Q: The target is nitrogen regulation protein NR(II) from Enterobacterales: MATGTQPDAGQILNSLINSILLVDDELAVHYANPAAQQLLAQSARKLFGTPLPELLSYFSLNIGLMRESLEAGQGFTDNEVTLVIDGRSHILSLTAQRLPDNFILLEMARWITSAA

The starting binder is an antibody Fv: VH: QVQLQQSGAELVRPGTSVKISCKASGYIFTEYTTGWVKQRPGHGLEWIGDILPFDGKTNYNEKFKGKATLTADTSSSTAYMQLSSLTSEDSAVYFCATDGMEDDYWGQGTTLTVSS VL: DIQMTQSSSSFSVSLGDRTTITCKASEDIEGYLAWFQQKPGNAPRLLISGKGRLATGVPSRFSGSGSGKDYTLSITSLQTEDVATYYCQQYYNKSSTFGGGTKLEIK

Predicted complex (target, then binder):
């Protein structure tokens, strides 16, 4: 009986409140944690292999600028990305990082206003 | 190894309820939706609905709203489908299956016979 | 709900032949369609998912094509183990639906 006290990488990713996506160079989704699945509000089968922009009715991310930063070996951050899903608008902070084998790790966090 | 092990065959009377279980192993149960499919002889496959165990969010085929109730117990990695107000039309084989993986995995099926 | 129609309920086909199975959606599903194989007594098995991607371990003689409302599963060089019922499934929206199935038999 292995009741490990440390979660593995999948268990850690599943516990995050931020939306985590792994995409390829075409932005096709290869992984979405539960938070991302709830945000995107799509069937799980549709998420796998689908380019992220096809899942959204609106997506403000400047993909070209993101790709330029990643090709330069830098991370990318946009603190005000708007996306629309099922007629609902979401304003999110997005970060992107290049991973091995041409994957891109996307993290999206809900807008948190610290000065109300 | 990914496995979905369903509960055994059920013989029940009309007007009662039944709860079919689907125990998952070999993957992180909360990460992927569990779908349910009905198959009557000569009628093909009918999608009933699915559940994301992480937060219990469900999607139902409209035909099965009020008939089927999907739940998940994350501590036991087990999905459940309850069928209510049973009639002979509910006699079928019921499958659970994973969704959102590159490959799919299916339970062995549970035969339900509703007989007076 | 999006209705999925498989116009032929069964075919009889010779070993080694090419055959096609068609599936028509009641509205544009933009390629979000899967094909399943089911043999008697077994659960369905995913063959092809959206945009024609073969599932792991599926022989290359299976292929999927189509767009909009009209989709085709093609089997080249039919083998005895391909005797089964084939279902299409749309997953374009959250309320997924299956076609009625097409049974493939050997002459």
């Amino acid at each position: 009986m292995a009741t490990g006290t440390q979660p593995d990488a999948g268990q850690i990713l599943n516990s995050l409140i931020n939306s985590i996506l792994l995409v390829d160079d075409e932005l096709a989704v290869h992984y979405a944690n539960p938070a991302a699945q709830q945000l995107l509000a799509q069937s799980a089968r549709k998420l796998f292999g689908t380019p992220l922009p096809e899942l959204l009715s609106y997506f403000s991310l400047n993909i070209g600028l993101m790709r330029e930063s990643l090709e330069a070996g830098q991370g990318f951050t946009d603190n005000e990305v708007t996306l629309v899903i099922d007629g609902r608008s979401h304003i999110l902070s997005l970060t992107a990082q290049r991973l091995p084998d041409n994957f891109i790790l996307l993290e999206m966090a809900r807008w948190i206003t610290s000065a109300a | 190894q990914v496995q979905l092990q369903q509960s055994g065959a059920e013989l029940v009377r009309p007007g009662t309820s039944v709860k079919i279980s689907c125990k998952a192993s070999g993957y992180i149960f909360t990460e992927y939706t569990t779908g349910w499919v009905k198959q009557r002889p000569g009628h093909g496959l009918e999608w009933i609905g699915d559940i994301l165990p992480f937060d219990g969010k469900t999607n139902y085929n409209e035909k099965f709203k009020g008939k089927a109730t999907l739940t998940a117990d994350t501590s036991s990695s087990t999905a459940y489908m309850q069928l209510s107000s049973l009639t002979s039309e509910d006699s079928a084989v019921y499958f659970c299956a994973t969704d959102g993986m590159e490959d799919d995995y299916w339970g062995q099926g549970t035969t339900l016979t509703v007989s007076s | 709900d999006i209705q999925m129609t498989q116009s032929s309920s069964s075919f009889s086909v010779s070993l080694g032949d090419r055959t096609t199975i068609t599936c028509k959606a009641s509205e544009d599903i933009e390629g979000y369609l899967a094909w399943f194989q089911q043999k008697p007594g077994n659960a369905p098995r995913l063959l092809i998912s959206g945009k024609g991607r073969l599932a792991t371990g599926v022989p290359s003689r299976f292929s999927g094509s189509g767009s909009g409302k009209d989709y085709t599963l093609s089997i080249t060089s039919l083998q005895t183990e391909d005797v089964a019922t084939y279902y299409c499934q749309q997953y374009y929206n959250k309320s997924s639906t299956f076609g009625g199935g097409t049974k493939l038999e050997i002459k």

How does it sit on the target?

A: All structures and binding effects here are computed estimates, untested by experiment. Numbering is sequential along each chain; binder residues are marked VH or VL, and the rest are the target's.

The first two VH loops meet Asn14, Tyr31, Pro34, Gln37 and Gln38. VH Asp99 forms a salt bridge with Arg45, VL Tyr91 lies against Arg45 and Lys46, and VL Lys51 pairs with Glu54.

Q: What does the first round, VL Arg53 to Tyr, do?

A: The calculation favors it, making this the working design. The arginine only grazed Phe48 and Gly49, whereas tyrosine rests against Phe48. Pairing two aromatic rings plausibly helps, although some VH contacts also shift.

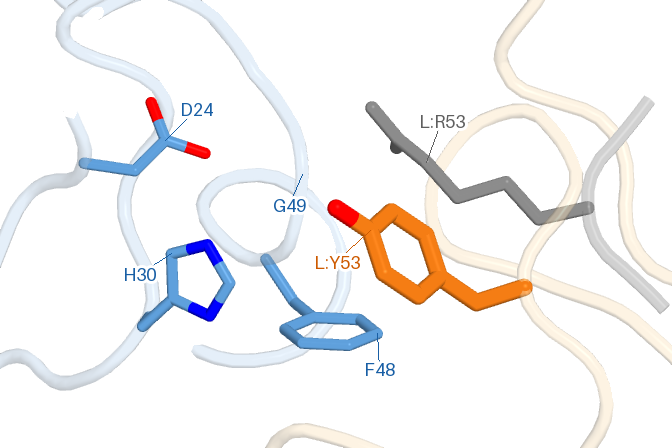
VL Arg53 to Tyr, with the old side chain gray, the new one orange, and target Asp24, His30, Phe48 and Gly49 blue. In every panel, a dashed line is a polar contact in that particular model; the text counts only contacts that most of the models share.

Q: And VL Lys51 to Tyr?

A: Binding is less likely, by the model, so lysine stays. Tyrosine touches Thr50 and Pro51 and hydrogen-bonds to Glu54, but the salt bridge disappears and VL Tyr53 leaves Phe48. The added packing apparently cannot repay those losses.

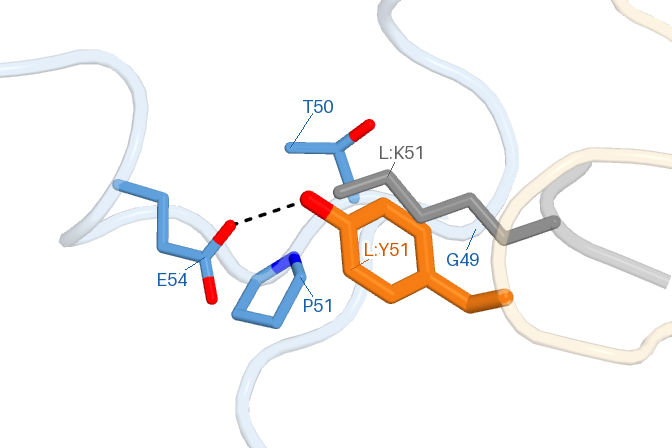
VL Lys51 to Tyr, with target Gly49, Thr50, Pro51 and Glu54.

Q: What about VH Met101 to Gly together with VL Tyr32 to His?

A: The pair is disfavored by the calculation and dropped. Histidine keeps the tyrosine's packing against Lys46 and Thr50, and both methionine and glycine only skim the target. The contacts do not explain the decline or single out either edit.

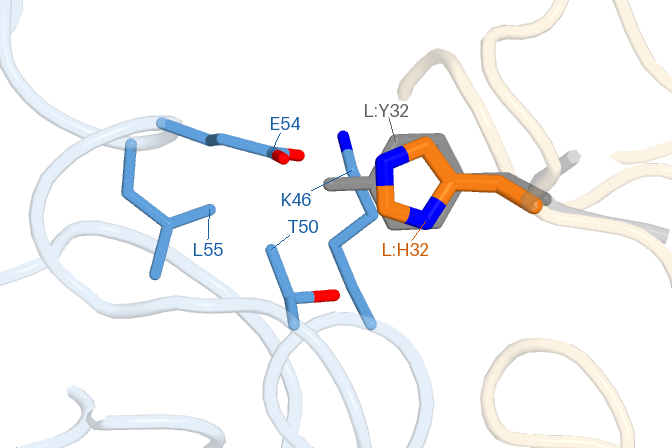
VL Tyr32 to His, with target Lys46, Thr50, Glu54 and Leu55.

Q: How does VH Leu52 to Phe fare?

A: By the model, it is more likely to bind, and the edit joins the working design. Leucine hardly reached Gln37; phenylalanine lies against both Pro34 and Gln37, while nearby VH Phe54 gains Ala35. The larger, flat side chain seems to cover this helix better.

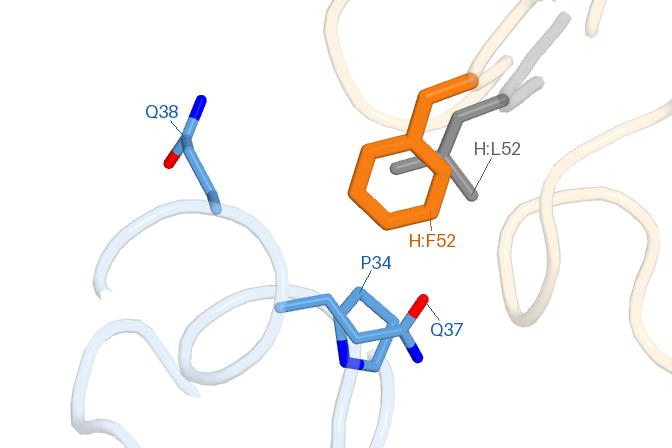
VH Leu52 to Phe, with target Pro34, Gln37 and Gln38.

Q: With that in place, what does VL Lys51 to Tyr do?

A: The calculation again disfavors it, and lysine remains. The ring meets Gly49, Thr50 and Pro51 but trades the Glu54 salt bridge for a hydrogen bond. The same result in two backgrounds suggests that positive charge matters here.

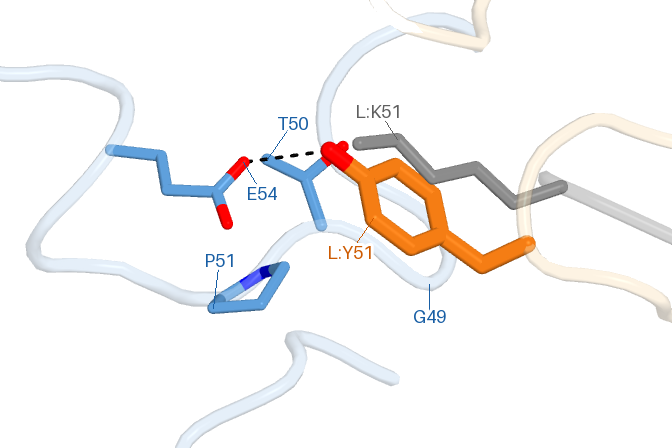
VL Lys51 to Tyr, beside target Gly49, Thr50, Pro51 and Glu54.

Q: What happens with VL Tyr91 to His?

A: The model makes binding far less likely, so tyrosine is kept. It lay against both Arg45 and Lys46, while histidine reaches only Arg45, and several VH contacts vanish. The larger ring probably suits the long hydrocarbon stems of these basic residues.

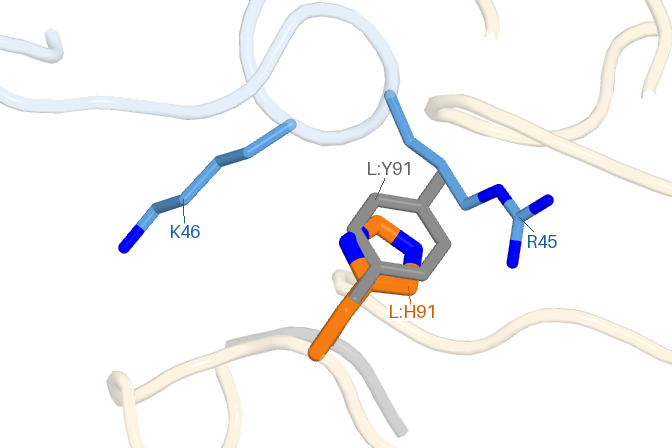
VL Tyr91 to His, with target Arg45 and Lys46.

Q: And a round combining VH Phe52 to Ile with VH Asp99 to Ser?

A: This is disfavored by the calculation, and neither edit carries forward. Isoleucine loses the ring's contacts with Pro34 and Gln37. Serine touches and hydrogen-bonds to Arg45 but cannot reproduce aspartate's salt bridge. Either loss could be responsible.

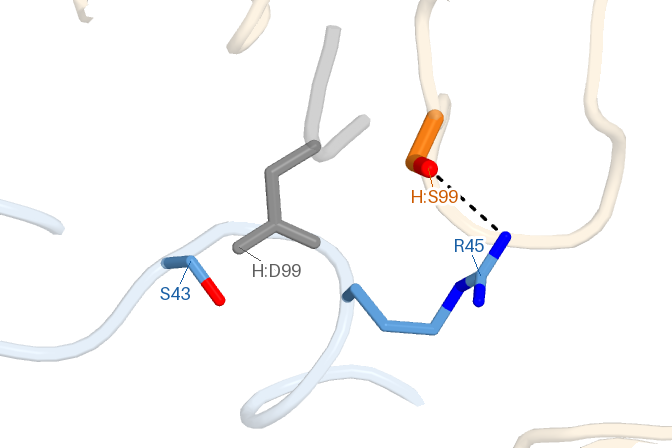
VH Asp99 to Ser, with target Ser43 and Arg45.

Q: What comes of VL Ala34 to Gly?

A: The calculation is essentially indifferent, and alanine stays. It only brushed Arg45, and glycine makes no lasting contact, so the methyl group appears to contribute little.

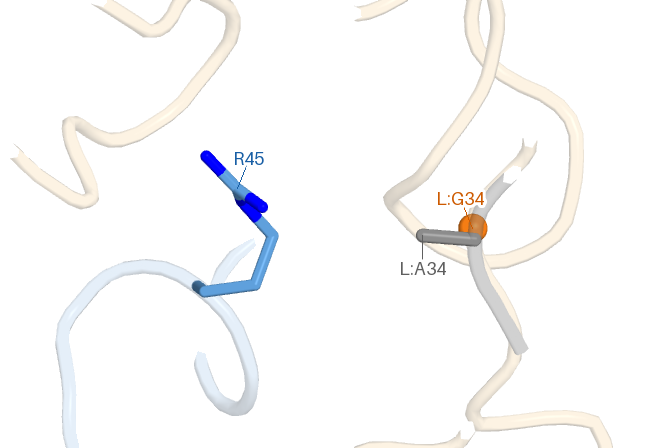
VL Ala34 to Gly, with target Arg45.

Q: How about VL Tyr91 to Pro?

A: It is strongly disfavored by the calculation and discarded. The model cannot place this variant reliably, so its contacts are unknown. Proline removes the aromatic surface that met Arg45 and Lys46, and its constrained backbone may also distort the loop.

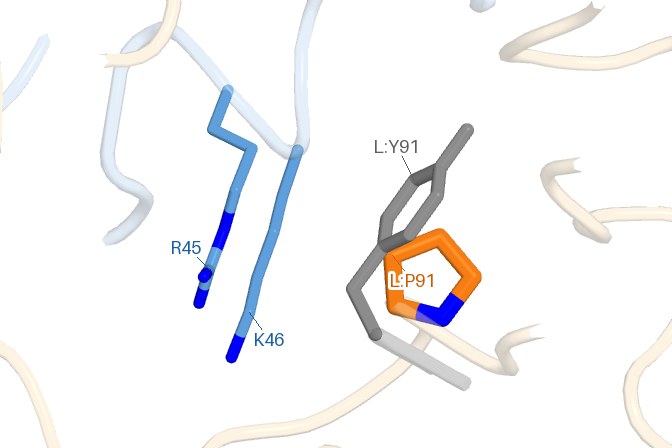
VL Tyr91 to Pro, with target Arg45 and Lys46.

Q: What does VH Met101 to Gln do?

A: Binding is about equally likely, by the model, and methionine is retained. In the current working design it nestles against Tyr31, Ala44 and Phe48. Glutamine reaches all three, suggesting that a polar side chain of similar length can serve.

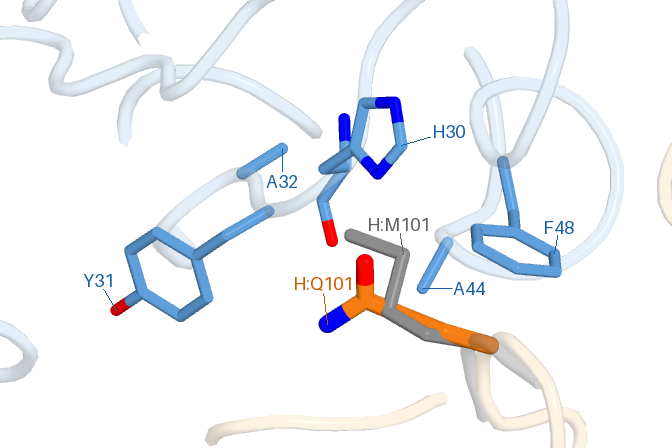
VH Met101 to Gln, with target His30, Tyr31, Ala44 and Phe48.

Q: And VH Met101 to Ile?

A: The calculation disfavors that one, so methionine stays. Isoleucine keeps Ala44 and Phe48 but misses Tyr31, and VL Leu46 loses touch with Arg45. Set beside glutamine, this suggests that a long, unbranched shape matters more than hydrophobicity alone.

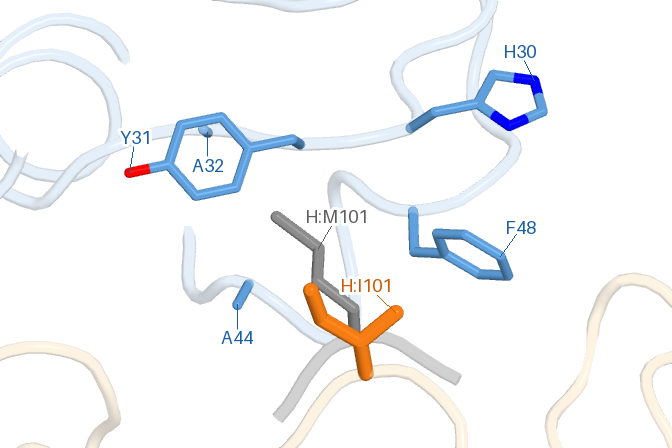
VH Met101 to Ile, with target His30, Tyr31, Ala44 and Phe48.

Q: What about VL Gly50 to Ser with VL Tyr92 to Asp?

A: Together they make binding less likely, by the model, and are set aside. Where glycine scarcely touched, serine hydrogen-bonds to the Phe48 backbone. Aspartate, however, loses the bond that the tyrosine's backbone made to Lys46. That loss may outweigh the gain, but the edits' effects cannot be separated.

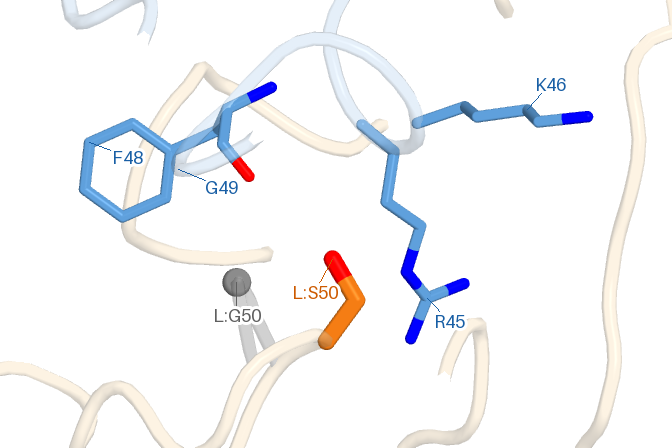
VL Gly50 to Ser, with target Arg45, Lys46, Phe48 and Gly49.

Q: How do VH Ile28 to Phe and VL Tyr92 to Phe fare together?

A: The calculation shows no real preference, leaving the working design unchanged. VH Phe28 keeps isoleucine's contacts with Gln11 and Asn14 but not Gly10. VL Phe92 preserves the backbone bond to Lys46, which needs no side-chain hydroxyl.

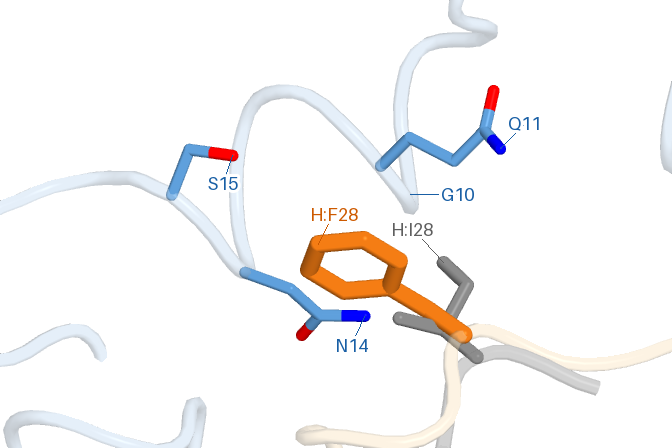
VH Ile28 to Phe, with target Gly10, Gln11, Asn14 and Ser15.

Q: What follows from VL Tyr32 to Lys?

A: By the model, binding becomes much less likely, so tyrosine remains. Its ring lay along Lys46 and Thr50, and it hydrogen-bonded to Glu54. Lysine bonds to Thr50 and the Lys46 backbone but loses that packing. The missing ring, and perhaps positive charge beside Lys46, could explain the drop.

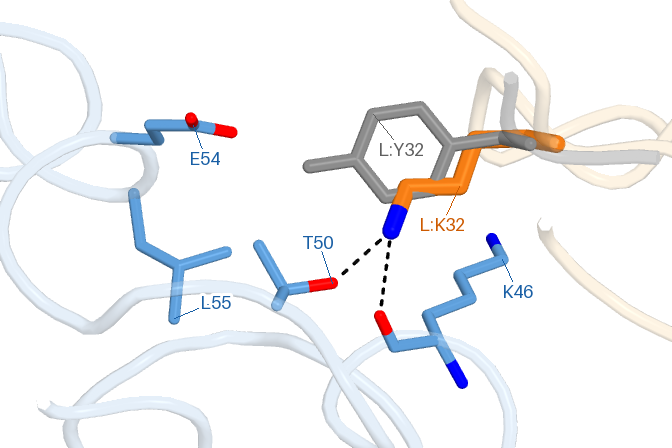
VL Tyr32 to Lys, with target Lys46, Thr50, Glu54 and Leu55.

Q: And VH Asp104 to Asn?

A: The edit is disfavored by the calculation and left out. Aspartate formed a salt bridge with Arg45, while asparagine has no stable target contact. Since the two are nearly the same size, the lost charge is the likely cause.

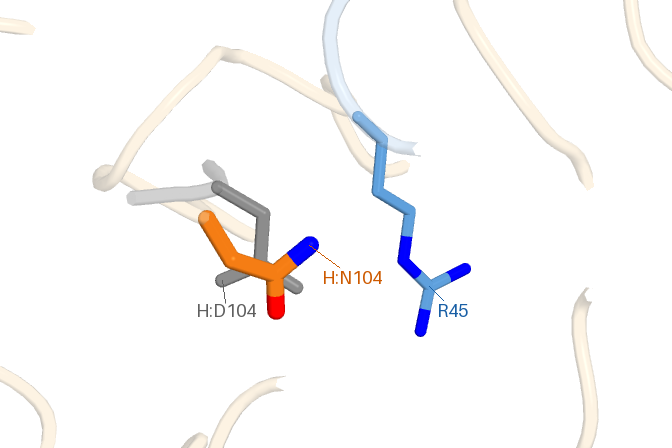
VH Asp104 to Asn, with target Arg45.

Q: What about VH Glu31 to Ser with VH Glu102 to Arg?

A: The calculation favors the pair, and both enter the working design. Serine hydrogen-bonds to Asn14, which glutamate merely leaned on, and keeps its backbone bond to Gln37. Arginine lies against Phe48 as its predecessor did. Arg45 also gains hydrogen bonds from VL Gln89 and, at its backbone, VH Asp99. These new bonds may explain the gain, though neither edit can take sole credit.

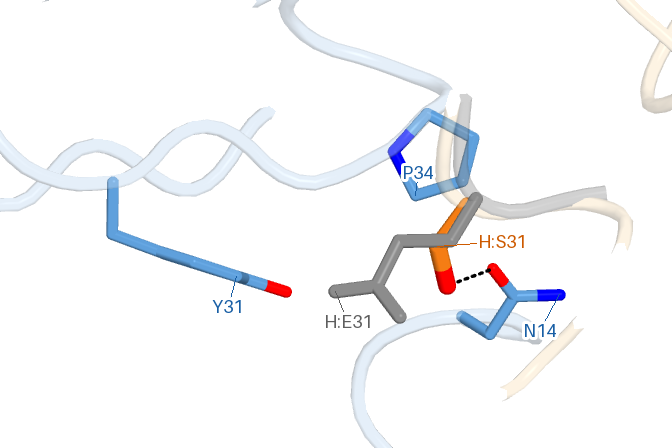
VH Glu31 to Ser, with target Asn14, Tyr31 and Pro34.

Q: Which design comes out best overall?

A: The one from that last round: VH: QVQLQQSGAELVRPGTSVKISCKASGYIFTSYTTGWVKQRPGHGLEWIGDIFPFDGKTNYNEKFKGKATLTADTSSSTAYMQLSSLTSEDSAVYFCATDGMRDDYWGQGTTLTVSS VL: DIQMTQSSSSFSVSLGDRTTITCKASEDIEGYLAWFQQKPGNAPRLLISGKGYLATGVPSRFSGSGSGKDYTLSITSLQTEDVATYYCQQYYNKSSTFGGGTKLEIK

It carries VL Arg53 to Tyr, VH Leu52 to Phe, VH Glu31 to Ser and VH Glu102 to Arg. By the model, it is far more likely to bind than the starting design, and its interface is confidently predicted.

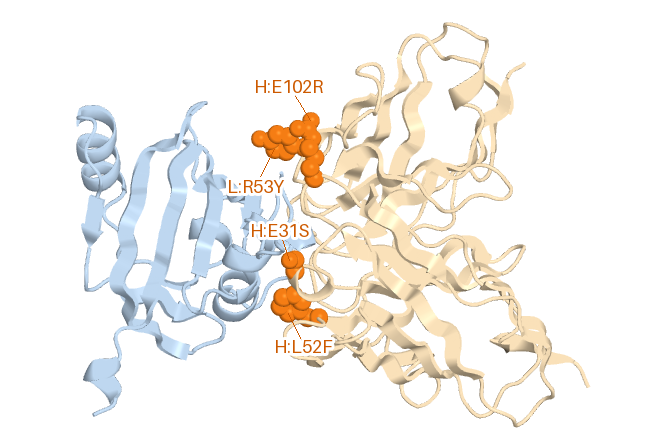
The whole final complex, with the target pale blue, the binder pale orange, and side chains that differ from the start as orange spheres.

Q: So what does this target want from a binder?

A: The predictions favor aromatic rings, above all VL Tyr91 against Arg45 and Lys46, and VL Tyr32 against Lys46 and Thr50. They also reward VL Tyr53 beside Phe48 and VH Phe52 over Pro34 and Gln37.

They favor complementary charge too, with VL Lys51 facing Glu54 and acids near Arg45. The evidence is more direct for VH Asp104 than for VH Asp99, although neither shows a salt bridge in the final model. VH position 101 appears to prefer a long, unbranched side chain, and VH Ser31 and VH Arg102 are supported as a pair.

The predictions argue against replacing the two central tyrosines, neutralizing those charges or shortening VH Met101. A new hydrogen bond does not appear to make up for a lost ring contact or salt bridge.